The target was a pyridoxamine 5'-phosphate oxidase putative domain-containing protein from Morganellaceae.

Target sequence: MNKHIQSSFNLLSNIRIFNLSTHDPDTDSVWSSTLFYIPQYNPLKLIWYSKQNTRHSRELHINPRVSGTIYRSLIMPDSSLDLAGCQFVGYARQVPDEQLQETHDHFFLNTFPDENIRKKKARPISDYQGQAERRFYELEIQAWWVYDSDAWTLHKDDDCVQVPLGELLASPMFTEK

Starting minibinder sequence: GFTDAELLALIDEEYADAPGMTAEELLGLVGLEYGEQFTADEFDRVFQLVQEYTAEVERKRRQ

This is the structural model for those sequences.
């Protein structure tokens, strides 16, 4: 279990793109979007923003039940980290107005840790409310699986291993997030 | 869609305005400003290009 917790930490620490899967209940079809995100811990959430009229934003508004993946899409020189990937399910929603200030602060502080860069590049909070076209969204993760490369190497077993969220988030690697 | 040359130009412009960004910060900036216009392939390409861009900047700085 500890190696799977380590793999989870490595993914959430090193990858800032996730794939969101949404469902259109009118056509019973699925959709996939690639999104930049910032993680939030305890509870485990993926935070992003999008224009409200994008397909994934409209679909999660109707059906908040979503799934997703995080993985390294390209071979990198620093491939010593096991970033083979994860799969998860959860609920996505627009961040409610009463949480907007906290979400905005968390998102931009973690996107641009350098204060001088953040002052220049962060969008003002007014871009995410009222008549503005963008909103913040959150995916609260309900269940989480990671790829087990040792099982593949030893037994050609390519199934992902579920990591109970309670064990994941109780790890010292995550308790200071 | 965006060509590689167009993506690199966006990366270069954003870096020049705030030099010293890490690859992750630069990916975040480009993704936040243009990502709603990107396909999944374009996101993957931006990810590769920001890594190559910051590595090249660091190599030239050491010369």
């Amino acid at each position: 279990m500890n190696k799977h917790i380590q793999s989870s930490f490595n993914l959430l620490s090193n990858i800032r793109i996730f794939n969101l899967s949404t469902h259109d209940p009118d056509t019973d079809s699925v959709w996939s979007s690639t999104l930049f995100y910032i993680p939030q811990y305890n509870p485990l959430k993926l935070i992003w923003y999008s224009k409200q009229n994008t397909r994934h934003s409209r679909e999660l508004h109707i059906n908040p039940r979503v799934s997703g993946t995080i993985y390294r899409s390209l071979i990198m020189p620093d491939s010593s980290l096991d970033l083979a990937g994860c799969q998860f399910v959860g609920y996505a929603r627009q961040v409610p107005d009463e949480q907007l200030q906290e979400t905005h602060d968390h998102f931009f502080l973690n996107t641009f840790p350098d204060e001088n860069i953040r002052k220049k590049k962060a969008r003002p909070i007014s871009d995410y409310q009222g008549q503005a076209e963008r909103r913040f969204y959150e995916l609260e993760i309900q269940a989480w699986w990671v790829y087990d490369s040792d099982a593949w190497t030893l037994h050609k077993d390519d199934d992902c291993v579920q990591v109970p969220l309670g064990e994941l988030l109780a790890s010292p690697m995550f308790t200071e997030k | 869609g965006f060509t590689d040359a167009e993506l690199l130009a966006l990366i270069d412009e954003e870096y020049a305005d705030a030099p010293g960004m890490t690859a992750e910060e630069l990916l975040g900036l480009v993704g936040l400003e243009y990502g709603e216009q990107f396909t999944a392939d374009e996101f993957d390409r931006v990810f590769q290009l920001v890594q190559e861009y910051t590595a090249e900047v660091e190599r030239k700085r050491r010369q």

All structures and binding effects described here were computed, and none was measured.

## Candidate 1: p.Asp17Glu

In the binder's first helix, p.Asp17Glu lengthened an aspartate that formed a salt bridge with target Lys121 and a backbone hydrogen bond to Lys120. Set against the baseline, initially the starting design, the variant showed inferior predicted binding. It could not be placed reliably on the target, so any mismatch in reach remained conjecture.

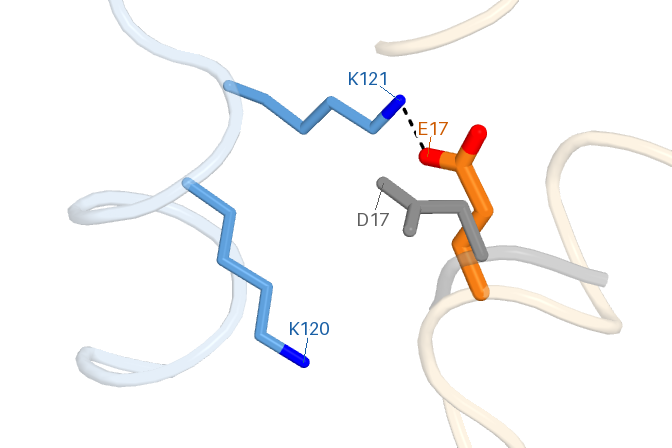
The p.Asp17Glu replacement, with the old side chain in gray, the new one in orange, and target Lys120 and Lys121 in blue. In every panel, a dashed line is a polar contact in that particular model; the text goes by what most predictions agree on, which may be fewer bonds.

## Candidate 2: p.Glu24Pro

In the binder's second helix, p.Glu24Pro removed a glutamate that lay against target Arg16 and paired with its charge. The replacement made predicted binding weaker. No dependable binding arrangement emerged, but proline lacks both the charge and a backbone amide hydrogen, and either absence could have mattered.

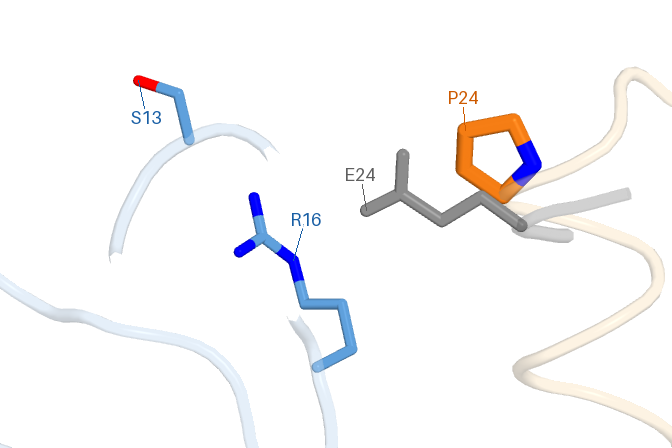
The p.Glu24Pro replacement with target Ser13 and Arg16.

## Candidate 3: p.Phe47Leu

In the binder's third helix, p.Phe47Leu exchanged a ring resting on target Met76 for a smaller aliphatic side chain. It was judged a gain for predicted binding and entered the baseline. Leu47 had no persistent target partner, although binder Glu33 gained a hydrogen bond to target Tyr49. The local contacts did not explain the improvement.

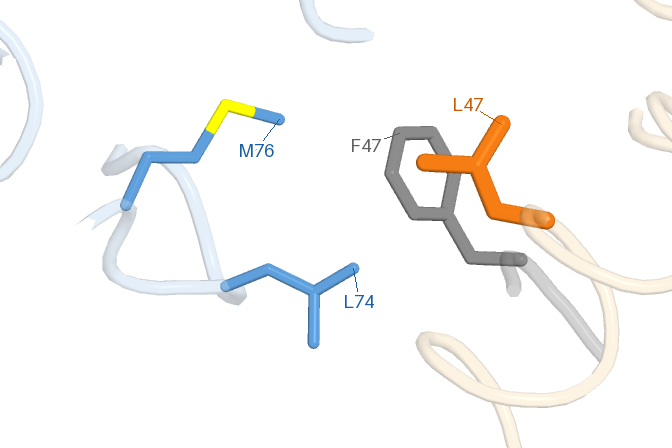
The p.Phe47Leu replacement with target Leu74 and Met76.

## Candidate 4: p.Glu36Gln

The p.Glu36Gln replacement neutralized a second-helix glutamate that touched target Ser50 and Thr54 and hydrogen-bonded to Ser50 and the Lys51 backbone. In the predictions, the variant performed worse than the baseline. Gln36 kept the Ser50 and Thr54 contacts but lost the backbone bond, while binder Leu47 reached target Leu74. A carboxylate may have been the better hydrogen-bond acceptor here.

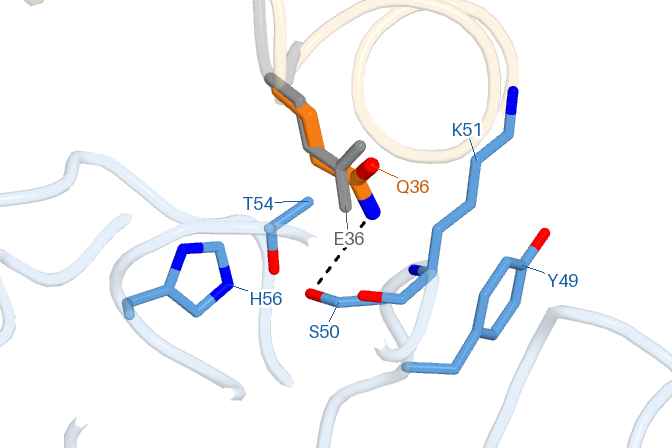
The p.Glu36Gln replacement with target residues including Ser50, Lys51 and Thr54.

## Candidate 5: p.Leu27Asn

With p.Leu27Asn, a polar amide replaced a second-helix leucine that only grazed target Phe36. Benchmarked against the baseline, the variant ranked lower for predicted binding. Its position on the target was uncertain. Leucine may have contributed through hydrophobic shape and helix stability more than its light contact suggested.

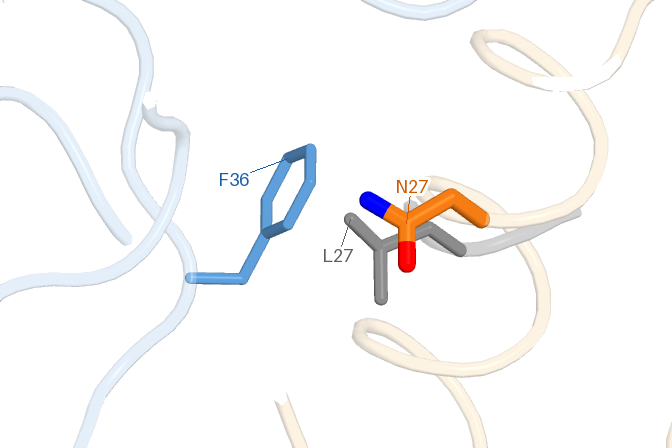
The p.Leu27Asn replacement with target Phe36.

## Candidate 6: p.Asp44Tyr

In the third helix, p.Asp44Tyr replaced an aspartate in marginal contact with target Ser73. Compared with the baseline, its computed binding was superior, and it was carried forward. Tyr44 lay against target Ile17 and hydrogen-bonded to Asn19, suggesting that a ring tipped with a hydroxyl suited this partly nonpolar, partly polar strand.

Elsewhere, binder Phe43 gained contact with target Leu35 and Phe36, and binder Asp17 formed a salt bridge with target Lys120. Binder Asp17 and Ala18 lost their packing against target Lys121, and binder Glu33 lost its bond to target Tyr49.

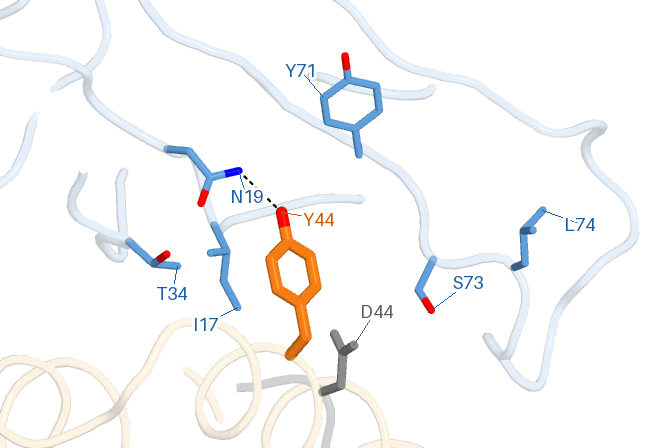
The p.Asp44Tyr replacement with target residues including Ile17, Asn19, Tyr71 and Ser73.

## Candidate 7: p.Gln48Arg

The p.Gln48Arg replacement put a positive charge on the third helix, where glutamine had no lasting target contact. It weakened modelled binding. Arg48 reached target Ile75, but that added contact did not account for the decline.

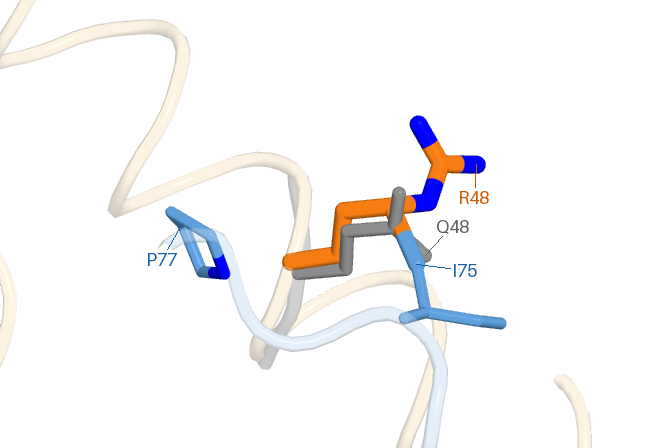
The p.Gln48Arg replacement with target Ile75 and Pro77.

## Candidate 8: p.Glu14Asp

In the first helix, p.Glu14Asp shortened a glutamate that formed a salt bridge with target Lys121. It counted as a large loss for predicted binding. No reliable complex was obtained. Because the charge was conserved, aspartate's shorter reach or lower helix propensity may have been costly in this baseline.

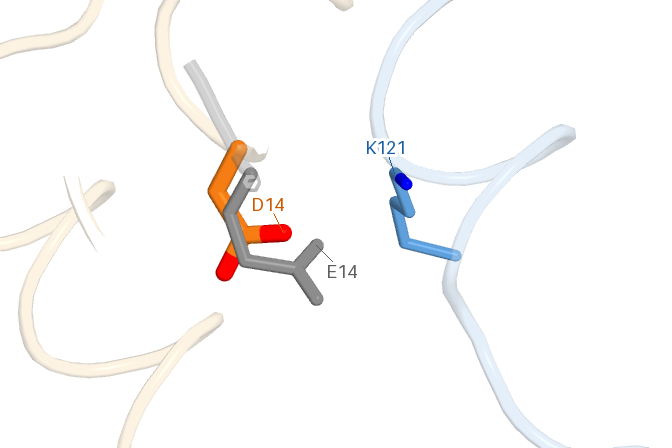
The p.Glu14Asp replacement with target Lys121.

## Candidate 9: p.Glu14Trp

With p.Glu14Trp, the same partner of target Lys121 became a bulky, uncharged aromatic residue. The variant was predicted to perform far worse than the baseline. Its contacts could not be assigned with confidence, though the indole may have been hard to accommodate beside the lysine.

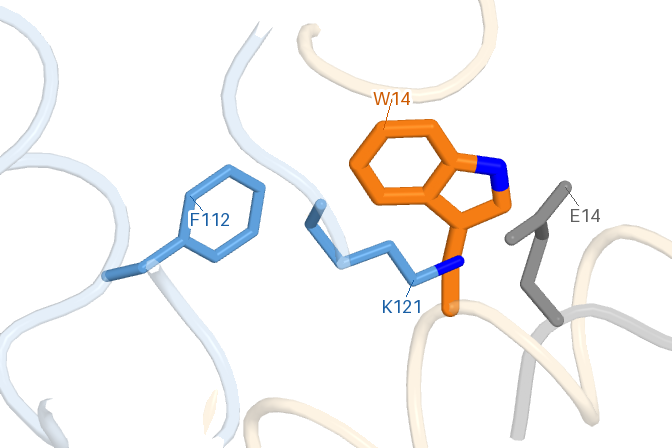
The p.Glu14Trp replacement with target Phe112 and Lys121.

## Candidate 10: p.Leu32Ile

The p.Leu32Ile replacement moved the branch point of a second-helix side chain nestled among target Phe36, Tyr49 and Phe107. Relative to the baseline, it ranked far lower for computed binding. Ile32 retained these partners, but binder Leu27 lost its packing against target Phe36, as did binder Glu36 against target Thr54. Branching next to the backbone may have disturbed how the helix was seated.

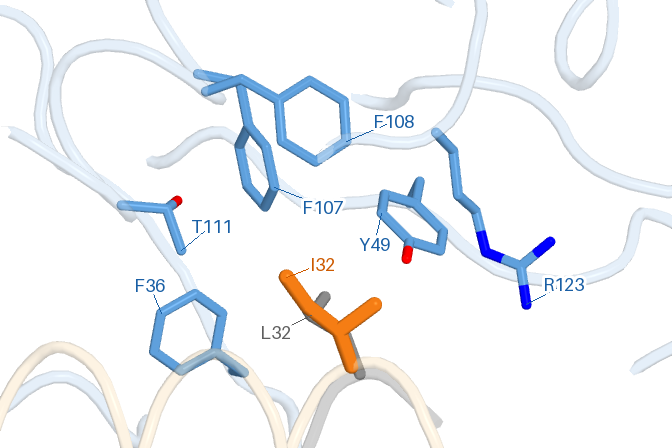
The p.Leu32Ile replacement with target residues including Phe36, Tyr49 and Phe107.

## Candidate 11: p.Leu27Ile

The p.Leu27Ile replacement made the same exchange at a leucine that now rested on target Phe36. Set against the baseline, its predicted binding was inferior. Ile27 only brushed the ring, and binder Glu36 lost its packing against target Thr54. Together with the asparagine result, this suggested that leucine's shape or helical preference mattered beyond hydrophobicity.

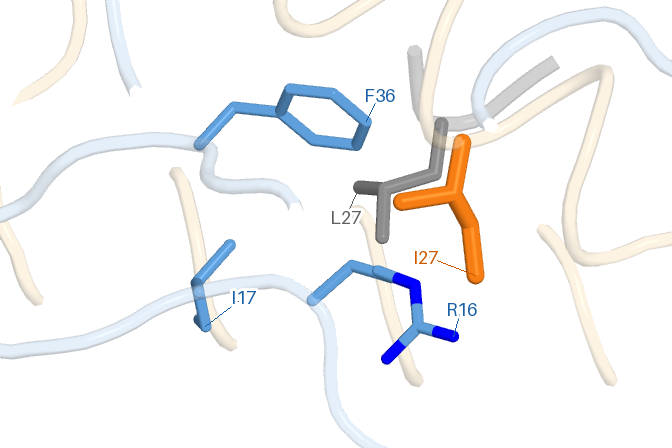
The p.Leu27Ile replacement with target Arg16, Ile17 and Phe36.

## Candidate 12: p.Leu29Asp

In the second helix, p.Leu29Asp introduced an acid where leucine touched target Phe112 and Lys121. It made predicted binding much stronger and joined the baseline. Asp29 kept both contacts and added a salt bridge with Lys121, although binder Asp17 lost its bridge to target Lys120. The gain probably came from complementing a charge that leucine could only lie beside.

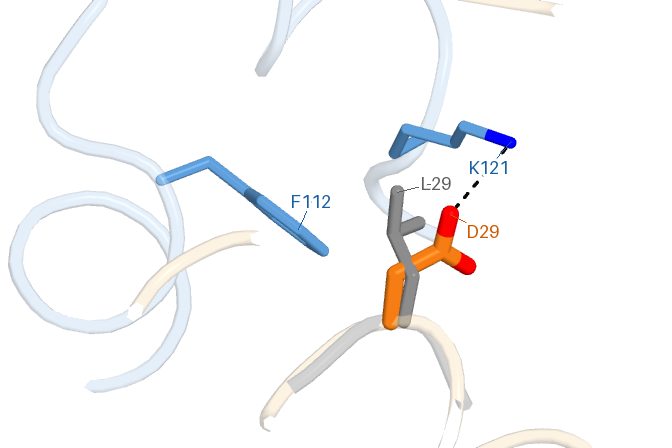
The p.Leu29Asp replacement with target Phe112 and Lys121.

## Candidate 13: p.Glu14Ser

With p.Glu14Ser, a small polar residue replaced the first-helix glutamate paired with target Lys121. It was judged about neutral for predicted binding and was not retained. Ser14 lost the salt bridge and scarcely reached the lysine. Binder Asp29 may have made that bridge dispensable, but aspartate and tryptophan had been tested on an earlier baseline, so side-chain and background effects could not be separated.

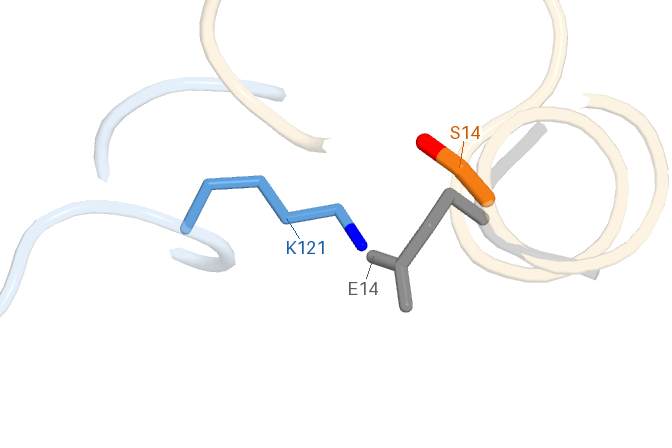
The p.Glu14Ser replacement with target Lys121.

## Candidate 14: p.Asp29Met

The p.Asp29Met replacement restored a hydrophobic residue where aspartate touched target Phe112 and formed a salt bridge with Lys121. In the models, the variant performed far worse than the baseline. Met29 touched both residues without the bridge, as leucine had, supporting the inference that charge was the valuable property here.

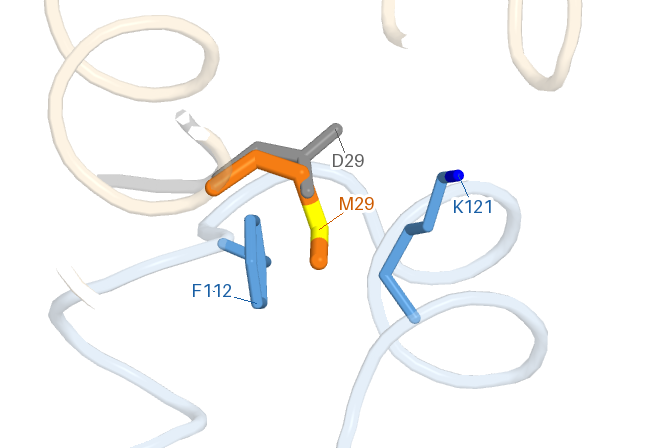
The p.Asp29Met replacement with target Phe112 and Lys121.

## Candidate 15: p.Glu33Thr

In the second helix, p.Glu33Thr removed the salt-bridge partner of target Arg123. The variant ranked about equally with the baseline for predicted binding and was not adopted. Thr33 made no consistent target contact, so the bridge apparently contributed little, perhaps because water competed for both charges.

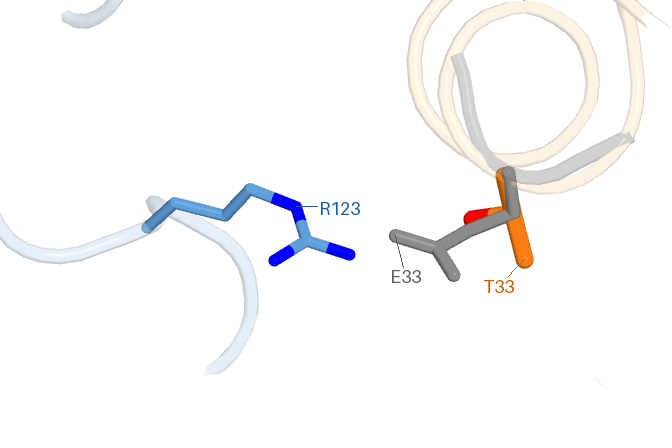
The p.Glu33Thr replacement with target Arg123.

## Candidate 16: p.Leu47Pro

The p.Leu47Pro replacement altered a third-helix leucine that by now contacted target Ile17. Compared with the baseline, its modelled binding was inferior. Pro47 touched target Ile17, Ser73 and Leu74, binder Leu32 reached target Phe112, and binder Glu36 formed a salt bridge with target Arg134. However, binder Glu24 and Gln48 lost packing against target Arg16 and Ile75, respectively. Helix distortion by proline plausibly outweighed the added contacts.

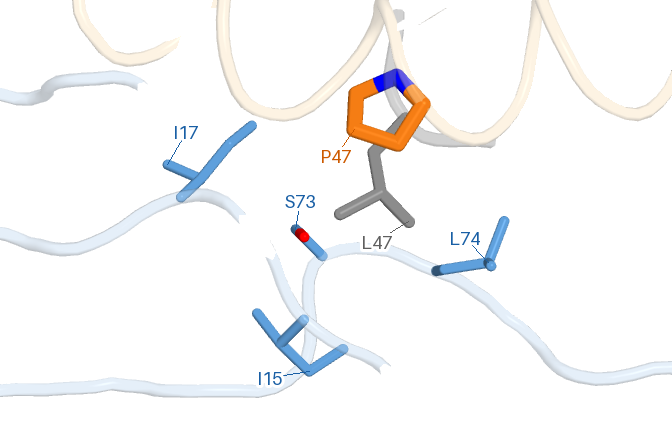
The p.Leu47Pro replacement with target Ile15, Ile17, Ser73 and Leu74.

## Candidate 17: p.Tyr44Val

With p.Tyr44Val, the third helix gave up a tyrosine that lay against target Ile17 and Tyr71 and hydrogen-bonded to Asn19. This made predicted binding weaker. Val44 merely skimmed target Ser73, like the original aspartate, suggesting that both were too short to reach tyrosine's partners.

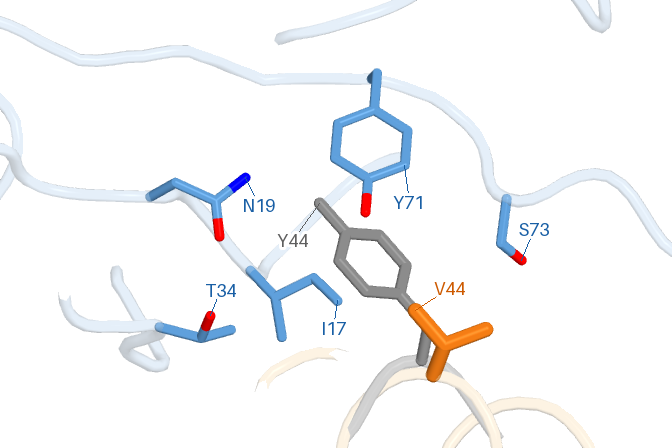
The p.Tyr44Val replacement with target residues including Ile17, Asn19, Tyr71 and Ser73.

## Candidate 18: p.Glu33Trp

The p.Glu33Trp replacement put an indole in place of the second-helix glutamate paired with target Arg123. It counted as a loss for computed binding. Trp33 rested against the arginine, while binder Leu47 lost contact with target Ile17. Since threonine had been tolerated, bulk was a likelier cause than the missing salt bridge.

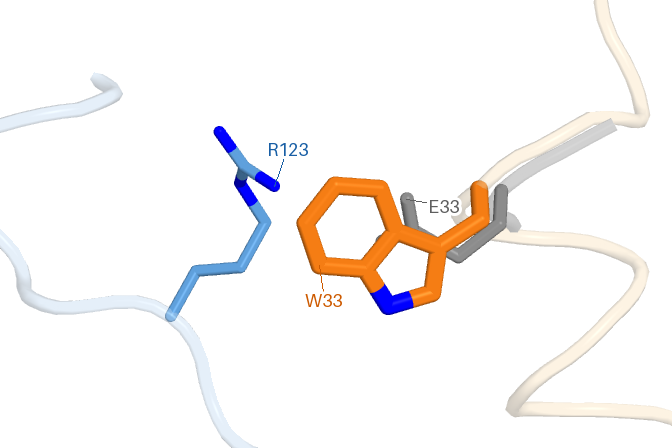
The p.Glu33Trp replacement with target Arg123.

## Candidate 19: p.Glu25Tyr

In the second helix, p.Glu25Tyr replaced a glutamate that lay along target loop residues Phe112 and Pro113 and hydrogen-bonded to the Asp114 backbone. The variant was predicted to perform far worse than the baseline. Tyr25 preserved these interactions and added packing against target Asp114 and Ile117, while binder Glu24 lost packing against target Arg16. Lost charge or added bulk may have mattered, but the contacts did not explain so large a decline.

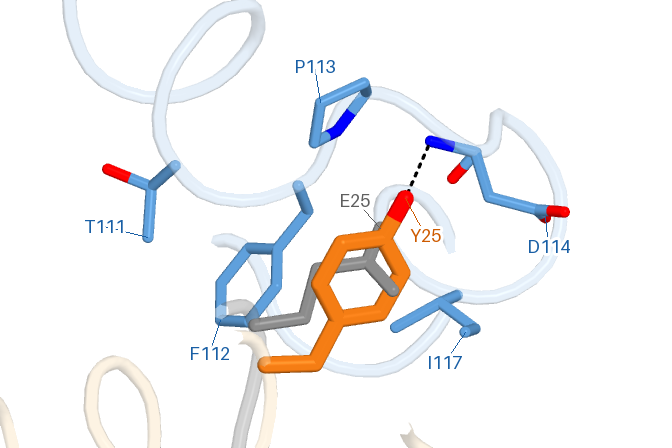
The p.Glu25Tyr replacement with target residues including Phe112, Pro113, Asp114 and Ile117.

## The final design and the target's preferences

The best design carried p.Leu29Asp + p.Asp44Tyr + p.Phe47Leu and ranked far above the start for predicted binding.

Final sequence: GFTDAELLALIDEEYADAPGMTAEELLGDVGLEYGEQFTADEFYRVLQLVQEYTAEVERKRRQ

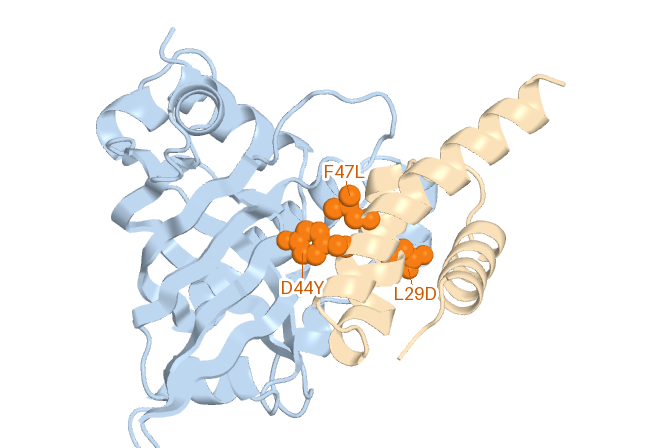
The final complex, with the target in pale blue, the binder in pale orange and side chains differing from the start as orange spheres.

In the confidently modelled final interface, binder Leu27, Leu32 and Phe43 gathered around target Phe36. The predictions favored leucine at 27 and especially at 32, while Phe43 was never varied. Near target Ile17, they favored leucine at binder position 47 and tyrosine at 44, where it could both pack and hydrogen-bond to target Asn19.

Around this hydrophobic center, the predictions favored acidic binder residues: Asp29 and Asp17 facing target Lys121, Glu24 facing Arg16, Glu25 along the Phe112 to Asp114 loop, and Glu36 beside Lys51. Some salt bridges appeared dispensable, since binder position 33 accepted threonine and, with Asp29 present, position 14 accepted serine.

The predictions disfavored proline at binder positions 24 and 47, isoleucine at 27 and 32, large aromatics at 14, 25 and 33, hydrophobic residues at 29, short side chains at 44 and arginine at 48. Even exchanging one acid for the other at 14 or 17 was unfavorable, suggesting that this target required a match in side-chain length and shape as well as charge.